# Fitting a minibinder to a Hymenobacter STAS/SEC14 protein

A helical tyrosine was the most distinctive residue of the site on this target, a STAS/SEC14 domain-containing protein from Hymenobacter. Around it lay methionines, leucines and alanines, interspersed with polar and acidic groups. The binder was a 66-residue helical miniprotein.

Target sequence: MILTLPAIRAQFLASPSLLRFQWNTTCTNPQAFRQGMDSVAQLIEQKNIRQALVDMNDLPSMGLDDQAWVATTWLPRVAKGAVQRVALVLPMHNMYNQLVVESLVRTERAFMNYDIQFFSNTAEAADWLLGDEPPMLAALHSEWPYSNTVSSALAS

Starting binder: MELTKEEIKFIKDELKPAFPFAIENEEFRKEELKQLEYIEENIPEIKEEAEEYRKEIKEFEEKQKQ

Predicted structure:
């Protein structure tokens, strides 16, 4: 099921309880970034998400204040949930955001009591999460581009 | 690490104000400094701005004790 959240496009699979999300576009306002992140945390809690695929390619650049907010507020909130595996797709064209993500993972691992892996693309990340379940992997891939294709067509 | 000029400019601009949320609690400021240290270790071009940011936080904390 495709969900539209503030600044975030999300996909929920009920079995095996997976949430995929990606940022829609540029977000330079700290409130809009945090509102989208709060909506994701709410979904993780309400749906008892066990697996997450986080595509960071359109992640807004995070200043120190947003990084500190993620570390002190968002990560501890999510750590109380049911998440077991997280696949992070690194923003290959944004080295600063790669560094920020690495910094958060390294410095905040007390809140990351789950298996976390980095990937260069969504295909490898999805294979790691759902490689044992080919029908669910196929459903993930076939559902996502259907709505995203409309957005990409408008950008050309 | 090879950063674009735009990425370096963004980081330097984030450090120019004293700190946007100077009224945040002490735990928040400690976390900012922890993240800054990691970033500075990987981006030597921001070293002067990072030192100034640390000085401003220290001055703010000293004023809070008066």
């Amino acid at each position: 099921m495709i969900l539209t959240l503030p600044a975030i496009r999300a996909q929920f699979l009920a079995s095996p309880s997976l949430l995929r999300f990606q940022w829609n576009t540029t977000c330079t306002n700290p409130q809009a970034f945090r509102q989208g992140m709060d909506s994701v945390a709410q979904l993780i809690e309400q749906k008892n998400i066990r697996q997450a695929l986080v595509d960071m390619n359109d992640l807004p650049s995070m200043g120190l204040d947003d990084q500190a907010w993620v570390a002190t507020t968002w990560l501890p909130r999510v750590a109380k949930g049911a998440v077991q595996r997280v696949a992070l797709v690194l923003p290959m064209h944004n080295m600063y955001n790669q560094l920020v993500v690495e910094s958060l993972v390294r410095t905040e691992r007390a809140f990351m009591n789950y298996d976390i892996q980095f990937f260069s693309n969504t295909a490898e990340a999805a294979d790691w999460l759902l490689g044992d379940e080919p029908p669910m992997l196929a459903a993930l891939h076939s559902e996502w581009p259907y709505s995203n294709t409309v957005s990409s067509a408008l950008a050309s | 690490m090879e950063l674009t000029k735009e990425e370096i400019k963004f980081i330097k601009d984030e450090l120019k104000p004293a700190f946007p949320f100077a009224i945040e609690n002490e735990e928040f400021r400690k976390e900012e400094l922890k993240q800054l240290e990691y970033i500075e270790e990987n981006i030597p071009e921001i070293k002067e701005e990072a030192e100034e940011y640390r000085k401003e936080i220290k001055e703010f904390e000293e004023k809070q004790k008066q």

The binder's first helix initially lay against that tyrosine, Tyr96, and the target's Ser61–Gly63 loop, while its second helix ran from Asp65 and Ala68 across to Leu99 and Ser103. Below, residues numbered 61 or higher are the target's, and lower numbers are the binder's. Nothing was measured: the structures were computed, and each effect on binding was judged from the modelled interface.

## Candidate 1: E7A and F10L

Both substitutions shortened side chains in the binder's first helix. Glu7 had touched the target's Tyr96, and Phe10 had covered Ser61, Met62 and Tyr96. The pair was predicted to destabilize the complex severely, and no reliable binding mode emerged. Thinning the cover over Tyr96 from two positions at once may have been too much.

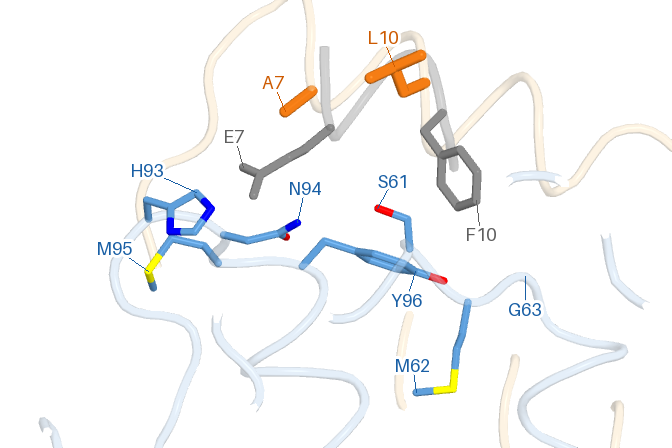
E7A and F10L laid onto the earlier pose near Ser61, Met62 and Tyr96, with old side chains gray, new ones orange and target residues blue. Throughout, dashed lines are the polar contacts of just the one model drawn; only those that persist from model to model count as bonds in the text.

## Candidate 2: Q35K

Gln35, in the second helix, had hydrogen-bonded to the target's Ser103 and Thr107. Lysine alone was predicted to be strongly destabilizing, leaving the binder's placement uncertain. An amide both donates and accepts hydrogen bonds, whereas lysine only donates and carries a charge that is costly to bury, which probably suited this spot poorly.

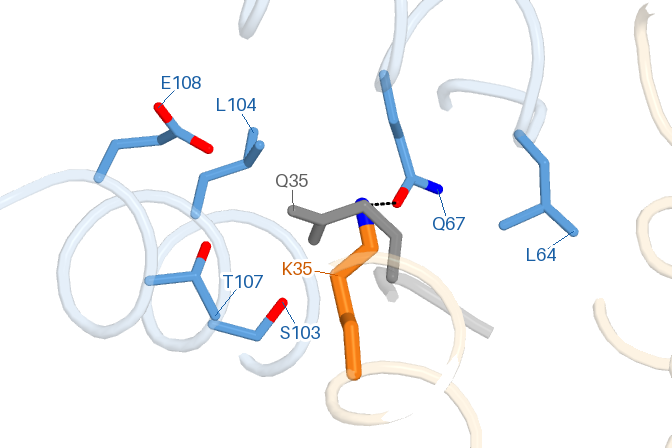
Q35K beside the target's Gln67, Ser103, Leu104 and Thr107.

## Candidate 3: E31V

Glu31 had rested on Ala68, Ala71 and Thr72, close to the target's negatively charged Glu108. Valine was predicted to stabilize the complex, and this became the working design. Val31 touched Ala68 and Thr72, Glu27 reached Thr72, and Gln35 gained a hydrogen bond to Gln67 and contact with Leu104. The likely benefit was relief of charge repulsion, together with a compact hydrophobe over an alanine-rich surface.

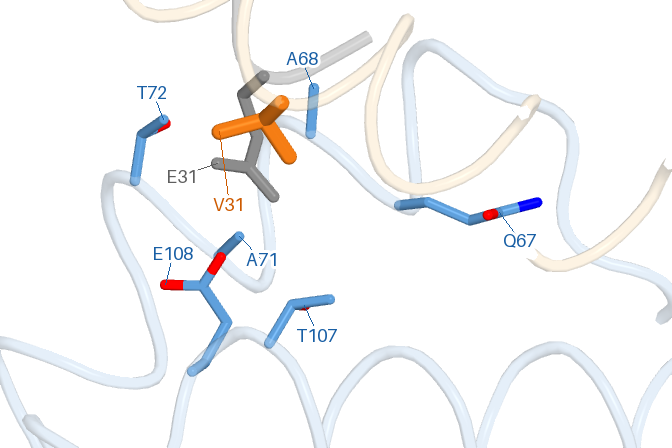
E31V with the target's Ala68, Ala71, Thr72 and Glu108.

## Candidate 4: F10H and Y38V

Phe10 had spanned the Ser61–Gly63 loop and Tyr96, while Tyr38 had lain across Leu99, Ser103 and Arg106. Replacing both was predicted to stabilize the complex, so both were carried forward. His10 hydrogen-bonded to Ser61, and Val38 retained only Ser103. Glu14 reached Ser61 and Leu15 met Leu64, as Leu3 left Tyr96 and Glu7 left Met95. The binder seemed to have shifted toward the loop, though neither substitution could be credited separately.

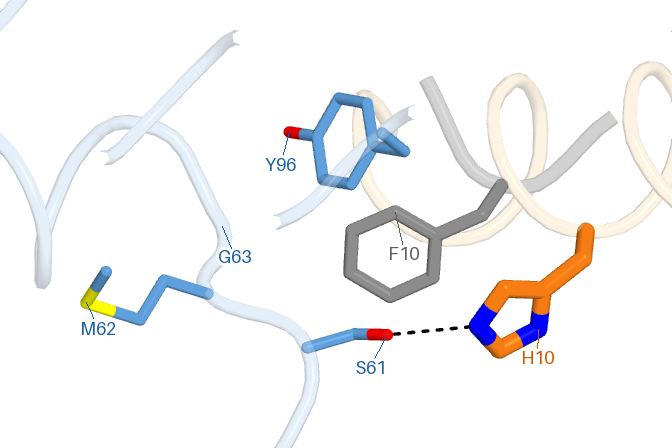
F10H beside the target's Ser61, Met62, Gly63 and Tyr96.

## Candidate 5: I11F and E32K

Ile11 had sat against Tyr96, and Glu32 had touched Leu64 while hydrogen-bonding to the backbone of Asp65. The prediction was a large destabilization, without a dependable docked structure. Lysine could not accept a backbone hydrogen bond as glutamate could, and phenylalanine may have crowded Tyr96.

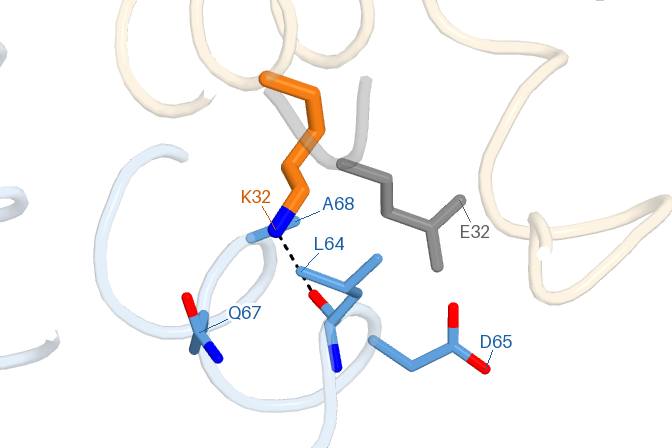
E32K near the target's Leu64, Asp65 and Ala68.

## Candidate 6: F28W, E32Y and I39M

These substitutions all fell along the second helix, where Phe28 had contacted Asp65, Ala68 and Trp69, Glu32 had met Leu64 and Asp65, and Ile39 had touched Tyr96. Together they were predicted to destabilize the complex greatly, and the binder found no convincing position. Two enlarged aromatics one turn apart may have held the helices away from each other.

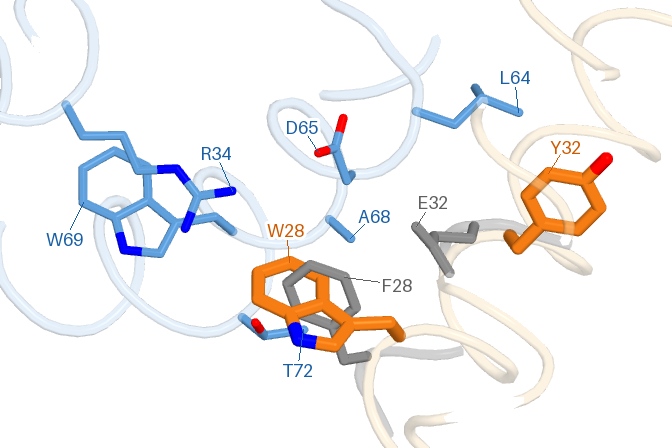
F28W and E32Y with the target's Leu64, Asp65, Ala68 and Trp69.

## Candidate 7: V31E

Val31, by then resting on Ala68 and Ala71, was returned to glutamate. This reversal was predicted to be heavily destabilizing. Glu31 again approached Glu108, and Gln35 lost Gln67 and Leu104. Lys34 gained a salt bridge to Glu108, Gln35 a hydrogen bond to Thr107, and Ile39 contact with Leu99, but these evidently did not compensate. Tested alone in both directions, position 31 preferred valine, probably because it avoided the like charge and let Gln35 settle.

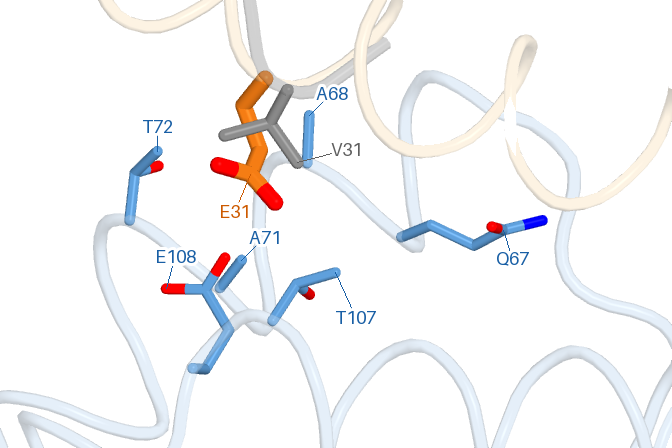
V31E facing the target's Ala68, Ala71, Thr72 and Glu108.

## Candidate 8: L15P, Q35F and V38Y

Leu15 had touched Leu64, Gln35 had bonded to Gln67 and Ser103 while lying against Leu104, and Val38 had contacted Ser103. A major destabilization was predicted, with no trustworthy arrangement of the chains. Proline could have distorted the first helix, and phenylalanine could not reproduce the amide's hydrogen bonds. Tyr38 had been accommodated earlier, making it a less obvious suspect.

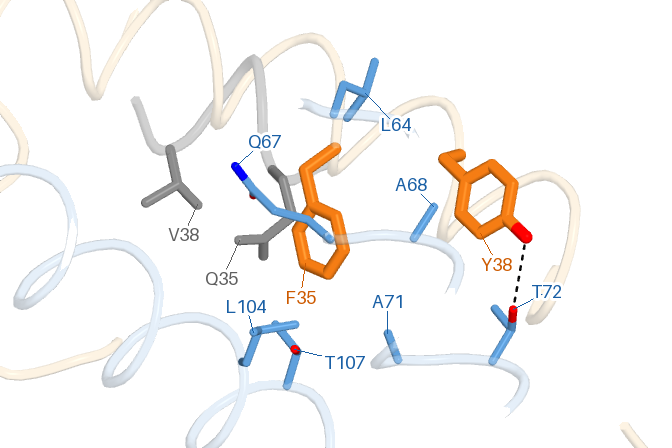
Q35F and V38Y near the target's Gln67, Leu104 and Thr107.

## Candidate 9: M1N and E14M

The terminal Met1 had lain on Met95 and Leu99, and Glu14 had touched Ser61. This pair was predicted to stabilize the complex and entered the working design. Asn1 only grazed Met95, while Met14 reached both Ser61 and Tyr96, and His10 lost its hydrogen bond to Ser61. A flexible, uncharged side chain plausibly fitted between loop and tyrosine better than a carboxylate, although its contribution was not isolated.

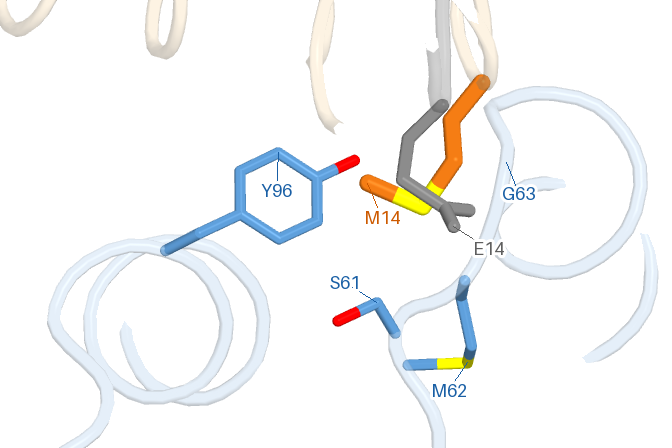
E14M beside the target's Ser61–Gly63 loop and Tyr96.

## Candidate 10: N1H and E32I

Asn1 had made only glancing contact with Met95, and Glu32 had leaned on Leu64. The candidate was predicted to destabilize the complex. His1 remained marginal, Ile32 touched both Leu64 and Ala68, and Gln35 no longer packed against Gln67. That loss might have mattered, but the contacts offered no clear explanation.

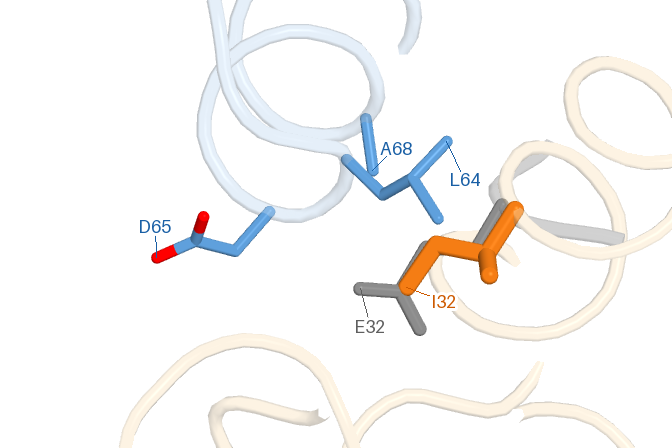
E32I with the target's Leu64, Asp65 and Ala68.

## Candidate 11: I11V, A18V and L36F

Ile11 had contacted Tyr96, the loop residue Ala18 had brushed Asp65, and Leu36 had met Leu64. The three substitutions were predicted to destabilize the complex sharply, and no credible pose remained. Valine may have fallen short of Tyr96, or phenylalanine may have overfilled the space beside Leu64.

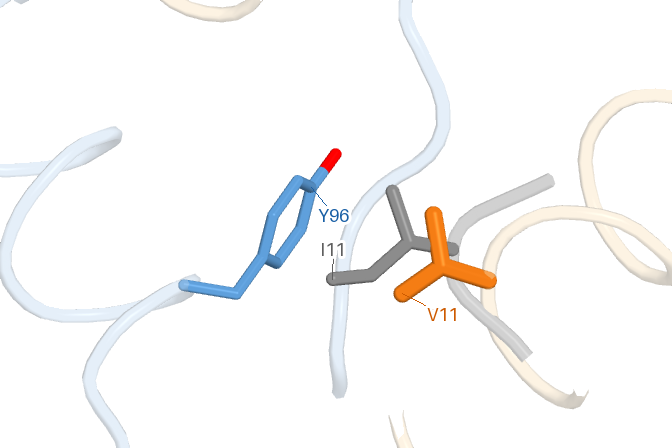
I11V laid onto the earlier design's pose beside the target's Tyr96.

## Candidate 12: L3F

Leu3, in the binder's N-terminal loop, had rested on Met95. Phenylalanine was predicted to leave the stability of the complex essentially unchanged, and leucine was retained. Phe3 simply touched the same methionine, suggesting that this edge had room for a ring but little use for one.

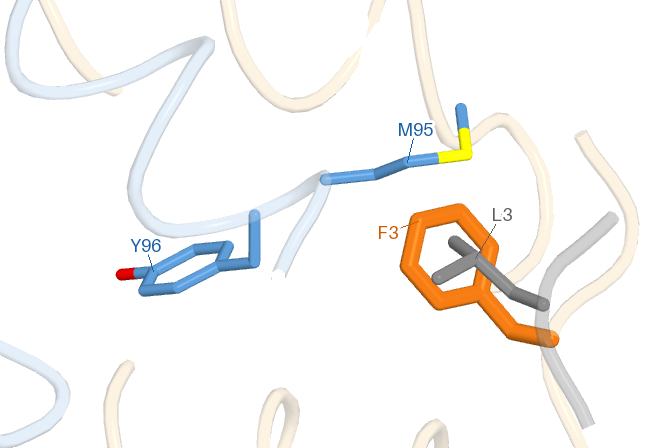
L3F near the target's Met95 and Tyr96.

## Candidate 13: E26P, E32I and I57L

Glu32 had contacted Leu64, whereas Glu26 in the second helix and Ile57 in the third had no persistent target partners. The combination was predicted to stabilize the complex, and all three were adopted.

Ile32 again bridged Leu64 and Ala68, His10 recovered its hydrogen bond to Ser61, and Met14 exchanged Tyr96 for Met62. Pro26 and Leu57 stayed out of the interface but may have adjusted the binder's own fold. Isoleucine looked chemically suitable, yet it had also appeared in candidate 10, so its companions evidently mattered.

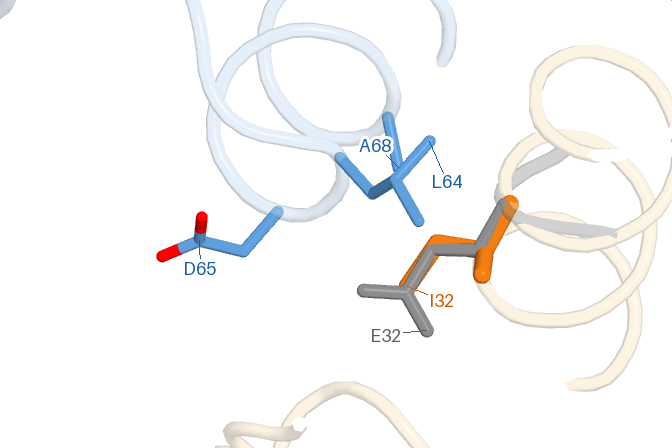
E32I against the target's Leu64 and Ala68, with Asp65 nearby.

## Candidate 14: N1H and F21K

Asn1 had scarcely reached Met95, and the loop residue Phe21 no longer had a regular target contact. Changing both was predicted to be destabilizing. Neither new side chain engaged the target further, but Phe28 moved from Asp65 to Thr72. Phe21 may have supported the binder internally. His1 had now featured in two setbacks, though never alone.

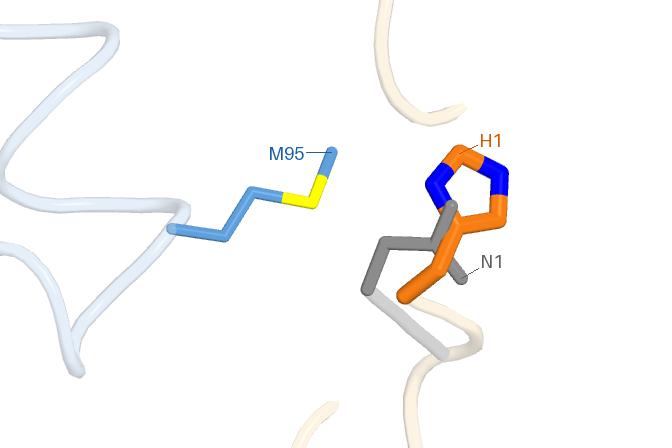
N1H beside the target's Met95.

## Candidate 15: F28L, V31I and I32A

These binder positions surrounded Ala68, with Phe28 also touching Asp65 and Trp69, Val31 touching Ala71, and Ile32 touching Leu64. Their replacement was predicted to destabilize the complex substantially. Leu28 kept Ala68 and found Thr72 but lost Asp65 and Trp69. Ile31 preserved valine's contacts, while Ala32 hardly reached Leu64 or Ala68. Reduced packing at 28 and 32 seemed the likeliest cause.

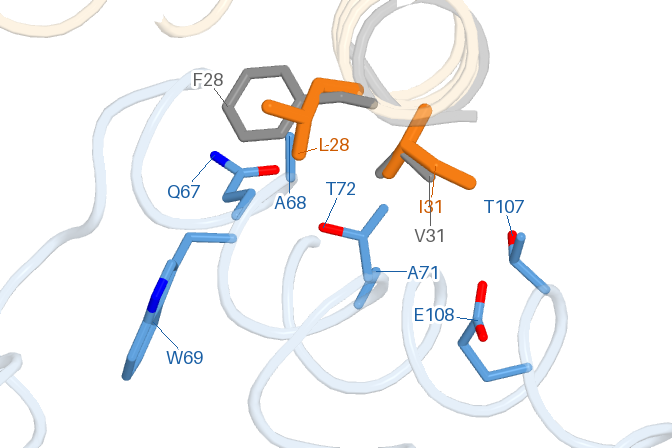
F28L and V31I over the target's Ala68, Trp69, Ala71 and Thr72.

## Candidate 16: V31Q and N42I

Val31 had covered Ala68 and Ala71, and Asn42 had touched Leu99. The modelling predicted a severe destabilization and gave no settled binding mode. Glutamine is neutral, so if position 31 was responsible, length or polarity mattered there as well as charge. Ile42 could not be cleared, however.

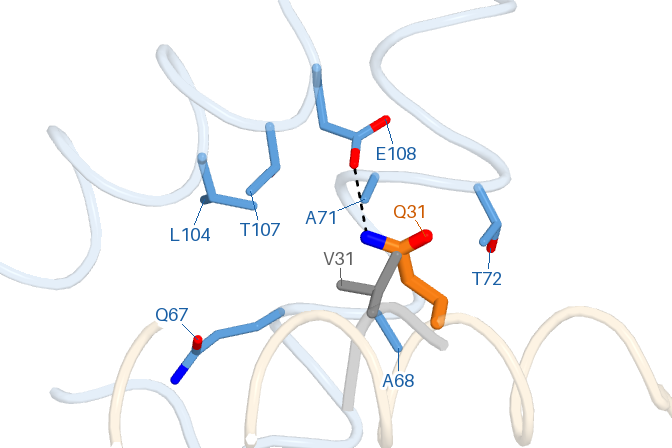
V31Q near the target's Ala68, Ala71, Thr72 and Glu108.

## Candidate 17: I32S and Y53Q

Ile32 had contacted Leu64 and Ala68, and Tyr53 had reached Leu64 from the third helix. These polar replacements were predicted to destabilize the complex greatly. Ser32 only skimmed its partners and Gln53 lost steady contact, although Ile43 gained Met95. Withdrawing two side chains from Leu64 probably left it poorly covered.

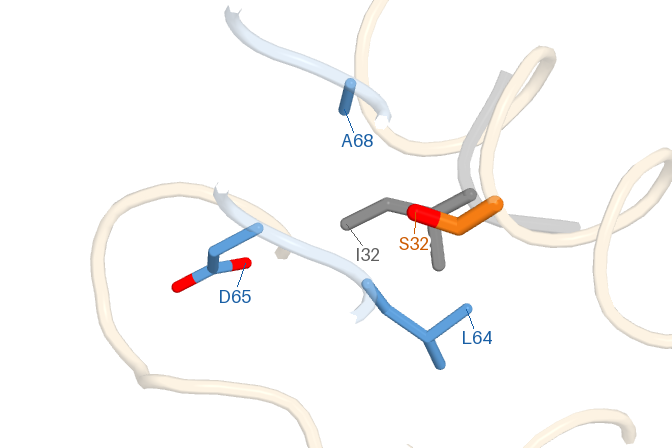
I32S with the target's Leu64, Asp65 and Ala68.

## Candidate 18: I11M and L36F

Ile11 had packed against Tyr96, and Leu36 against Leu64. A large destabilization was predicted, and the binder could not be placed with confidence. Both replacements were hydrophobic, which pointed to shape as the problem. Neither position was ever changed alone, so the blame remained shared.

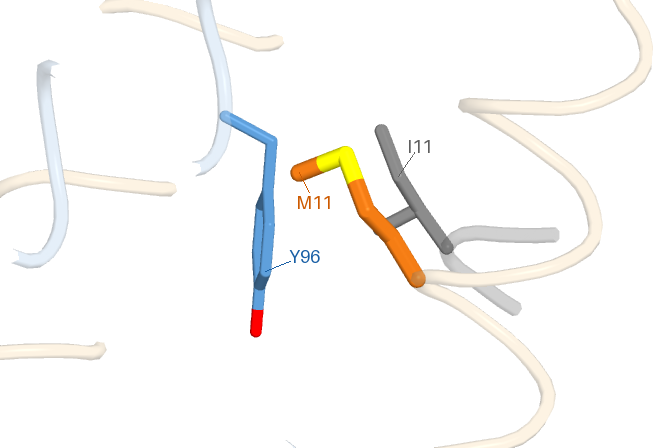
I11M next to the target's Tyr96.

## The resulting design

Candidate 13 was the best overall, carrying M1N, F10H, E14M, E26P, E31V, E32I, Y38V and I57L. Its interface was modelled confidently, and it was predicted to form a far more stable complex than the starting binder.

Final binder: NELTKEEIKHIKDMLKPAFPFAIENPEFRKVILKQLEVIEENIPEIKEEAEEYRKELKEFEEKQKQ

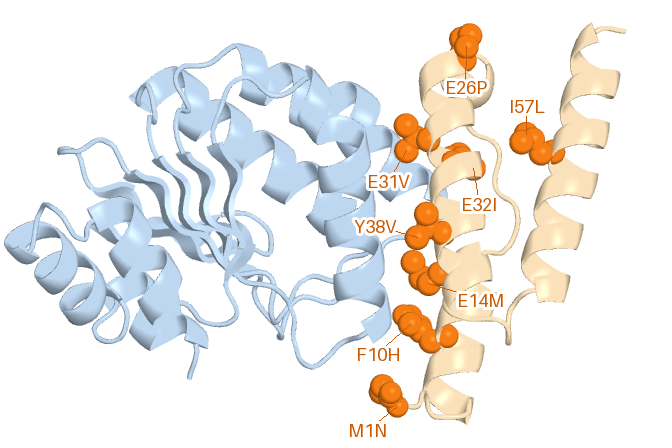
The final complex, with the target pale blue, the binder pale orange and side chains differing from the start shown as orange spheres.

## What this target wants from a binder

The predictions favored closely fitted hydrophobic packing around a few polar contacts. The firmest evidence concerned binder positions 31 and 35. Compact, nonpolar Val31 suited the target's Ala68 and Ala71, and the neutral amide of Gln35 bonded to Gln67 and Ser103 while resting on Leu104.

The remaining preferences came from combined substitutions and final contacts. The target's Leu64 was enclosed by aliphatic Leu15, Ile32 and Leu36 with aromatic Tyr53, and Phe28 supplied a ring beside Trp69. Branched Ile11 and Ile39 met Tyr96, while Val38, Asn42 and Ile43 covered Leu99. The Ser61–Gly63 loop took a hydrogen-bonding His10 and a flexible Met14.

The predictions argued against an acid at 31 near Glu108 and against lysine at 35. More tentatively, they disfavored shrinking 28 or 32, reshaping 11 or 36, and stripping cover from Leu64. Extra bulk at position 3, beside Met95, brought no predicted gain.